Single substitutions in a nanobody against a DUF1330 domain-containing protein

The starting design is a 125-residue nanobody that sits against a bacterial DUF1330 domain-containing protein through its CDR2 and CDR3 loops. All structures and changes in binding described here are computational predictions, not experimental observations. Residues are numbered sequentially along each chain, not by an antibody scheme.

Target sequence: MPAYWMARARINDPVEYKKYTDLVPDIIADHGGKVLARGGDYEIMEGPDHFHRFVVIEFPTLEAGVNCFKSDEYQKAAAHRRANGAGEVQTVVVESGDATV

Starting design: QVQLVESGGGLVQAGGSLRLSCAASGFTFSDYNMAWFRRAPGKEREFVAAINWRGNRTYYADSVKGRFTISRDHAKNTVSLQMNSLRPEDTAVYYCAAIDREFGISERETSYQYWGQGTRVTVSA

The two are predicted to dock like this:
Amino acid sequence: MPAYWMARARINDPVEYKKYTDLVPDIIADHGGKVLARGGDYEIMEGPDHFHRFVVIEFPTLEAGVNCFKSDEYQKAAAHRRANGAGEVQTVVVESGDATV
Amino acid sequence: QVQLVESGGGLVQAGGSLRLSCAASGFTFSDYNMAWFRRAPGKEREFVAAINWRGNRTYYADSVKGRFTISRDHAKNTVSLQMNSLRPEDTAVYYCAAIDREFGISERETSYQYWGQGTRVTVSA
């Protein structure tokens, strides 16, 4: 079943954050990820007006998305966005389908 | 080299109007969202207004909504701030700033990559 990596970010250091975003596309592709939305226009319909960058990536399975996030190459790239709080990020990988049925 | 150069500041009486301009060079203008910040004497720099890279979405601090209008001109590589109904509390140095279009719009100065030198606006009672 496909899964969706959904992330939202607030960027406190754009120089360090860009080092992360420059590395990530190849890492995502290597794990079978397909970008559905990344850094585009958005509307916050309710909730905190804190985050200003949004990303949705489709992976072939939940395991693929989780393994991508936990991989050495991704974690090395993510160090740039964590350094000195350069990015405040929430990331979830969610399996497709309707669990209510 | 990236340069952001503000102009149009000056002295104006309360209730008056000014138009600020920011000329951008040294980068592809359409790759950036643009913003205005201001710093009043003795205060930290605060968000005023922003416009996305397409020019079709604008954002304003509550204190300036309905009085200020941000715009951008891709042919001239400029961003402008029309300031109407000016008040003494609008007195500040106004700065133009740029953020990568993929990073959205932020009200925090630390998110912005490039800054102008500022232009002074003084609103007299």
């Amino acid at each position: 079943m496909p899964a969706y990596w959904m992330a939202r970010a607030r960027i406190n250091d754009p120089v360090e954050y860009k080092k992360y975003t420059d590395l990530v596309p190849d890492i995502i592709a290597d794990h079978g990820g397909k970008v559905l939305a990344r850094g585009g226009d958005y509307e916050i319909m309710e909730g905190p007006d804190h985050f200003h960058r949004f990303v949705v990536i489709e992976f072939p399975t939940l395991e693929a998305g989780v393994n991508c996030f936990k991989s050495d190459e991704y974690q090395k790239a993510a160090a740039h966005r964590r350094a000195n709080g350069a990015g405040e990020v929430q990331t979830v990988v969610v399996e497709s389908g309707d669990a209510t049925v | 080299q990236v340069q952001l150069v503000e102009s149009g500041g000056g002295l104006v009486q309360a209730g008056g109007s000014l138009r600020l301009s920011c000329a951008a060079s040294g980068f592809t203008f359409s790759d950036y969202n643009m913003a205005w910040f201001r710093r009043a004497p003795g205060k930290e720099r605060e968000f005023v207004a922003a416009i996305n890279w397409r020019g079709n979405r604008t954002y304003y601090a509550d204190s300036v909504k309905g009085r200020f209008t941000i715009s951008r001109d891709h042919a001239k590589n400029t961003v402008s701030l029309q300031m109407n109904s000016l008040r003494p509390e609008d007195t500040a140095v106004y700065y133009c700033a740029a953020i990568d279009r993929e990073f959205g719009i932020s009200e925090r100065e630390t998110s912005y990559q490039y800054w102008g030198q500022g232009t002074r606006v003084t609103v007299s009672a």

In CDR2, Asn52, Arg54 and Arg57 gather around target Asp41, and Arg57 also forms a salt bridge with target Glu43. In CDR3, Phe103 lies against target Ile11 and the helix residues Pro14, Tyr17 and Lys18. Other CDR3 residues meet the target at Arg10, Asn12, His52 and Arg53.

Trial 1. Ser111 to Tyr scores far below the starting design. The serine hydrogen-bonds to the backbone of target Ile11, whereas the tyrosine variant cannot be placed reliably on the target. A bulky ring probably does not fit where the small hydroxyl reaches the main chain.

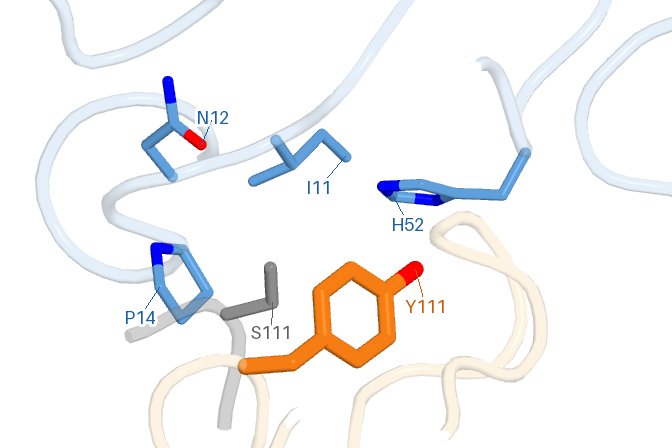
Ser111 to Tyr near target Ile11, Asn12, Pro14 and His52, with the old side chain gray, the new one orange and target residues blue. Only one of the repeated predictions is pictured each time, with dashes for its possible hydrogen bonds; a bond that most other predictions lack is treated as absent in the text.

Trial 2. Arg108 to Ile is predicted to be harmless, but brings no gain and is not kept. The arginine hydrogen-bonds to target Asn12 and rests against target Arg10, close to its like charge. Isoleucine retains only the packing, so relief of the repulsion may offset the lost bond.

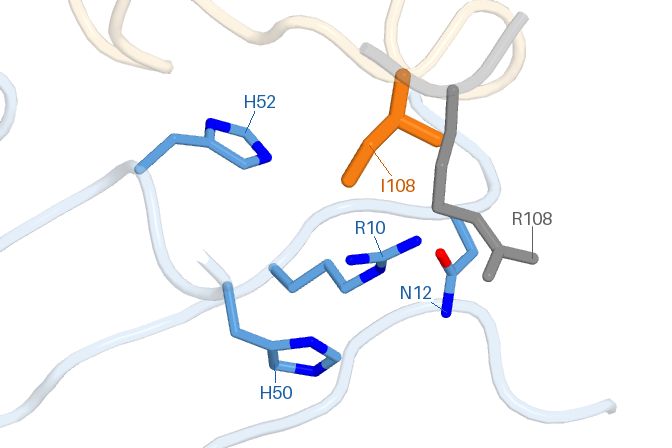
Arg108 to Ile beside target Arg10, Asn12, His50 and His52.

Trial 3. Glu102 to Trp is predicted to be very harmful. The glutamate's backbone hydrogen-bonds to target Arg53, and with tryptophan the binding arrangement becomes uncertain. A backbone bond alone does not explain this, although added bulk or loss of negative charge near the arginine might.

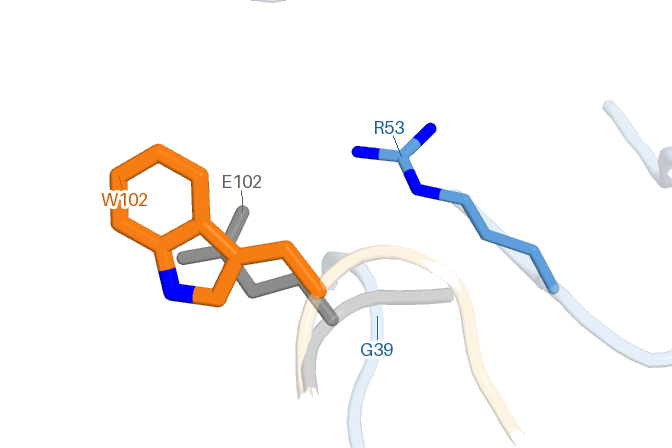
Glu102 to Trp, overlaid on the earlier design's pose, with target Gly39 and Arg53.

Trial 4. Changing Gly104 to His gives a variant that scores below the starting design. Glycine only grazes target His52, and the histidine variant has no dependable placement. The loop may need glycine's compactness or backbone freedom here.

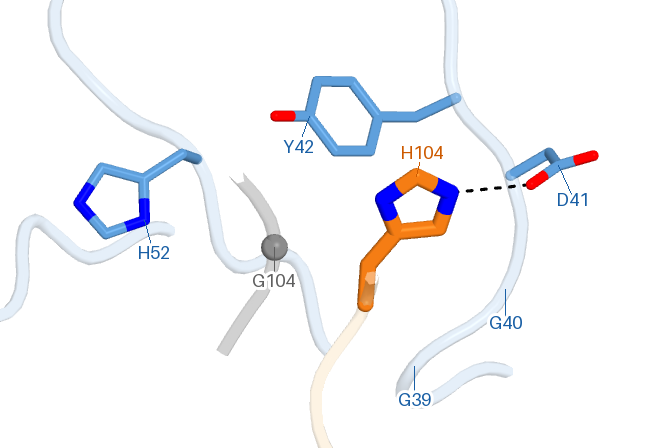
Gly104 to His among target Gly39, Gly40, Asp41, Tyr42 and His52.

Trial 5. Arg108 to Glu scores about level with the starting design, which remains the running best. Glutamate turns the repulsion with target Arg10 into a salt bridge but gives up the bond to target Asn12. Binder Arg57 also gains a salt bridge to target Asp41. Positive, nonpolar and negative side chains thus fare alike at position 108.

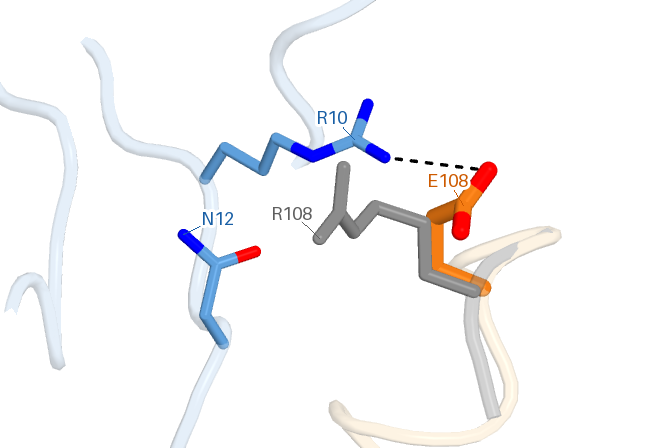
Arg108 to Glu with target Arg10 and Asn12.

Trial 6. Thr110 to Leu scores above the starting design and becomes the running best. Threonine merely brushes target Asn12, Asp13 and Pro14, while leucine settles against Asn12. The longer nonpolar side chain probably turns a marginal contact into useful packing.

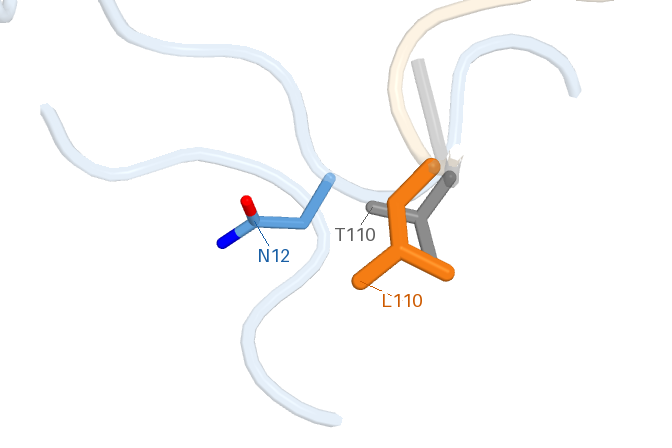
Thr110 to Leu next to target Asn12.

Trial 7. Glu107 to Arg is predicted to be very helpful and is carried forward with Leu110. The glutamate holds a negative charge close to target Asp49, and arginine forms a salt bridge with that same residue. Exchanging repulsion for attraction is the likely cause of the gain. Elsewhere, binder Ser111 gains packing against target Ile11, and binder Arg57 loses its packing against target Glu43.

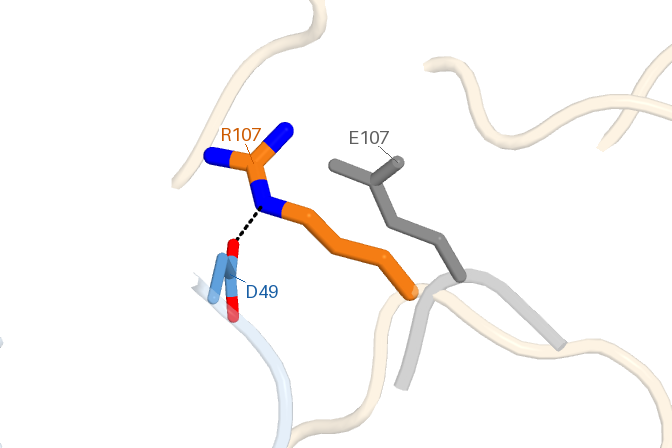
Glu107 to Arg with target Asp49.

Trial 8. Ser106 to Asn scores below the running best. Both side chains lie against target His52, and asparagine adds a hydrogen bond to it, while binder Glu102 gains a salt bridge to target Arg38. However, binder Arg107 loses its bridge to target Asp49, and binder Leu110 and Ser111 lose their packing. The larger residue appears to unsettle the stretch of loop that follows it.

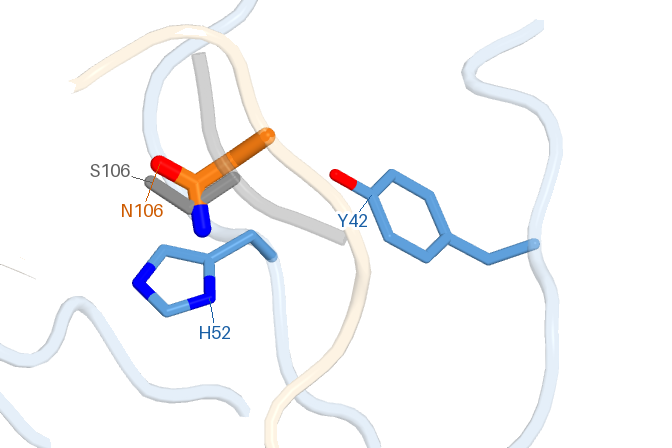
Ser106 to Asn near target Tyr42 and His52.

Trial 9. Phe103 to Glu is predicted to be severely harmful. In the running best, the ring contacts target Ile11, Pro14, Tyr17, Lys18 and Thr21, but the variant yields no trustworthy model of the complex. A carboxylate is presumably a poor match for this largely nonpolar surface.

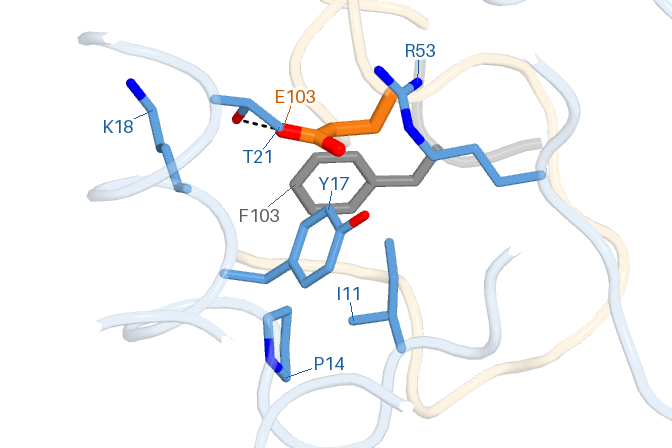
Phe103 to Glu among target Ile11, Pro14, Tyr17, Lys18, Thr21 and Arg53.

Trial 10. With Ile105 changed to Tyr, the design scores below the running best. The backbone hydrogen bond to target Tyr42 persists, and the new ring adds packing against that residue. Binder Ser111, however, no longer rests against target Ile11, a loss that may outweigh the aromatic contact.

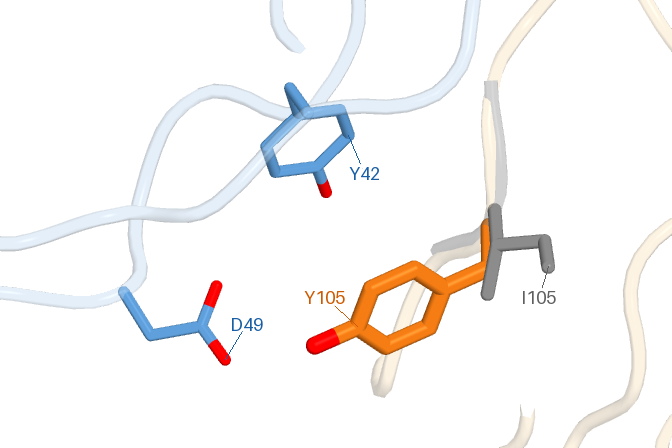
Ile105 to Tyr beside target Tyr42 and Asp49.

Trial 11. Gln113 to Leu is predicted to be helpful and joins Arg107 and Leu110 in the running best. Both side chains contact target Pro14, but leucine is plausibly the better partner for its nonpolar ring. A main-chain hydrogen bond also appears between binder Gly104 and target Gly39 and may contribute.

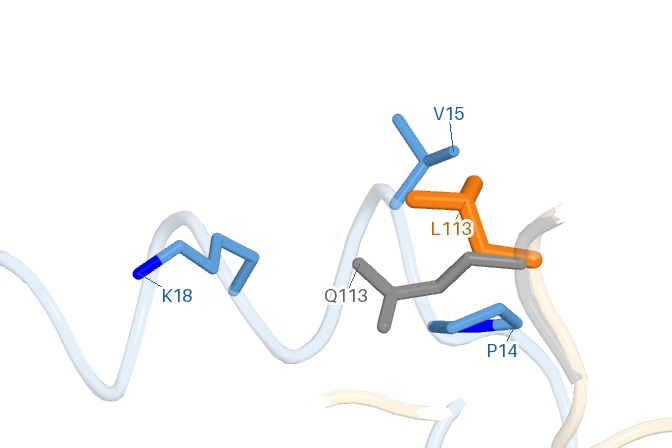
Gln113 to Leu with target Pro14, Val15 and Lys18.

Trial 12. Gly104 to Thr scores far below the running best. Threonine presses against target Gly39 and Tyr42 and bonds to the backbone of target Gly40, but the main-chain bond to Gly39 disappears. Binder Asn52 loses its hold on target Asp41, and binder Phe103 parts from target Pro14. New contacts from binder Arg57, Tyr59 and Glu102 do not compensate, suggesting that the interface shifts unfavorably to admit a side chain.

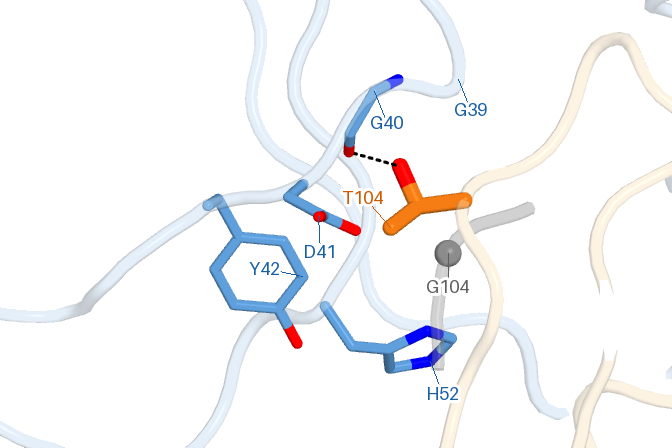
Gly104 to Thr among target Gly39, Gly40, Asp41, Tyr42 and His52.

Trial 13. Ile105 to Tyr, now in the design carrying Leu113, is again predicted to be harmful. Tyrosine lies against target Tyr42 and hydrogen-bonds to target Asp41, and binder Arg54 and Phe103 gain contacts. The backbone bonds to target Tyr42 and Gly39 are both lost. As in trial 10, binder Ser111 loses its packing against target Ile11, which suggests that the ring disturbs the seating of the loop.

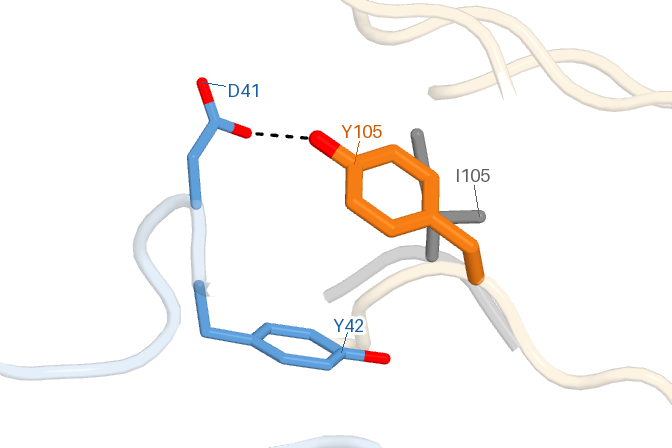
Ile105 to Tyr with target Asp41 and Tyr42.

Trial 14. Gly104 to Ala scores far below the running best. Alanine touches target Tyr42 but forfeits the main-chain bond to target Gly39. Despite some new contacts elsewhere, binder Phe103 loses its contact with target Pro14 and its bond to target His52, and binder Asn52 loses packing against target Asp41. Since even a methyl group is costly, the loop probably depends on a conformation or close approach that only glycine allows.

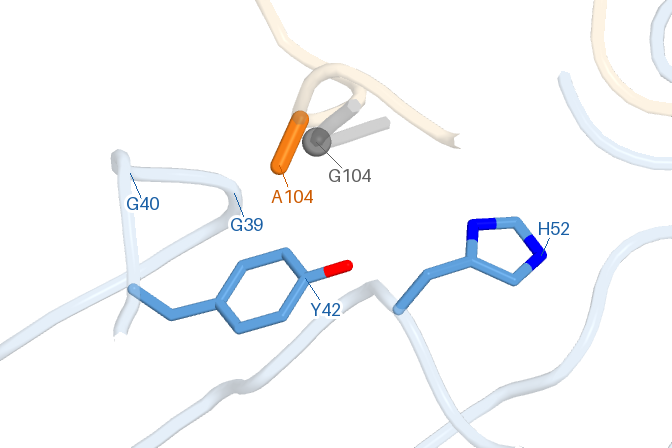
Gly104 to Ala near target Gly39, Gly40, Tyr42 and His52.

Trial 15. Ser106 to Met is predicted to be strongly harmful. Methionine keeps the contact with target His52, and binder Arg57 gains a salt bridge to target Asp41. Yet binder Gly104 loses its bond to target Gly39, and binder Asn52 and Leu110 lose packing. As with asparagine, extra bulk here seems to displace other parts of the interface.

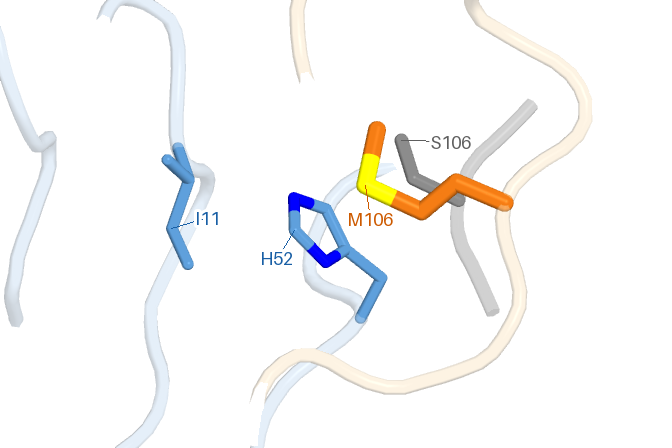
Ser106 to Met beside target Ile11 and His52.

Trial 16. Phe103 to Leu scores far below the running best. Phenylalanine spans target Ile11, Pro14, Tyr17 and Lys18 while its backbone bonds to target His52, and the leucine variant has no well-defined position on the target. Together with trial 9, this suggests that the site needs a broad, flat ring as well as nonpolar character.

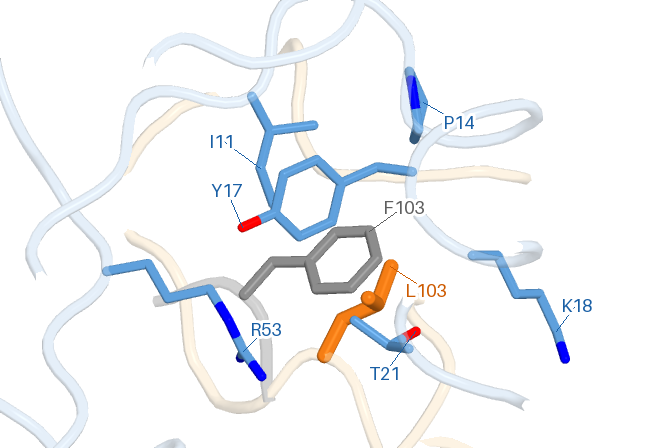
Phe103 to Leu among target Ile11, Pro14, Tyr17, Lys18, Thr21 and Arg53.

The overall best design is that of trial 11, which carries Glu107 to Arg, Thr110 to Leu and Gln113 to Leu. It scores far above the starting design, and its interface is predicted with confidence.

Final design: QVQLVESGGGLVQAGGSLRLSCAASGFTFSDYNMAWFRRAPGKEREFVAAINWRGNRTYYADSVKGRFTISRDHAKNTVSLQMNSLRPEDTAVYYCAAIDREFGISRRELSYLYWGQGTRVTVSA

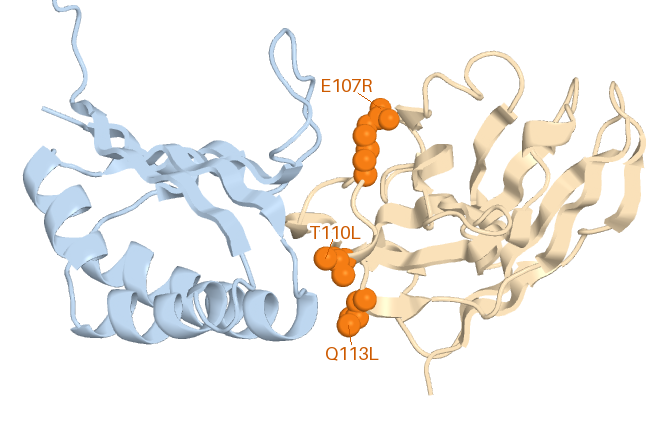
The whole final complex, with the target pale blue, the binder pale orange and side chains that differ from the start as orange spheres.

Against this target, the predictions favor a CDR3 anchored by phenylalanine at binder position 103, lying across target Ile11 and the adjacent helix. They favor arginine at 107 opposite target Asp49, and leucines at 110 and 113 against target Asn12 and Pro14. Binder Glu102, which forms a salt bridge with target Arg53 in the final model, is preferred to tryptophan, whereas position 108 tolerates varied chemistry. CDR2 contacts target Asp41 and Tyr42, but no trial tests its preferences.

The predictions also favor keeping the closely fitted parts of the binder loop compact, with glycine at 104, isoleucine at 105 and serines at 106 and 111. They disfavor removing the ring at 103, placing a negative charge at 107 and enlarging those four residues, even when the larger side chain makes new contacts of its own.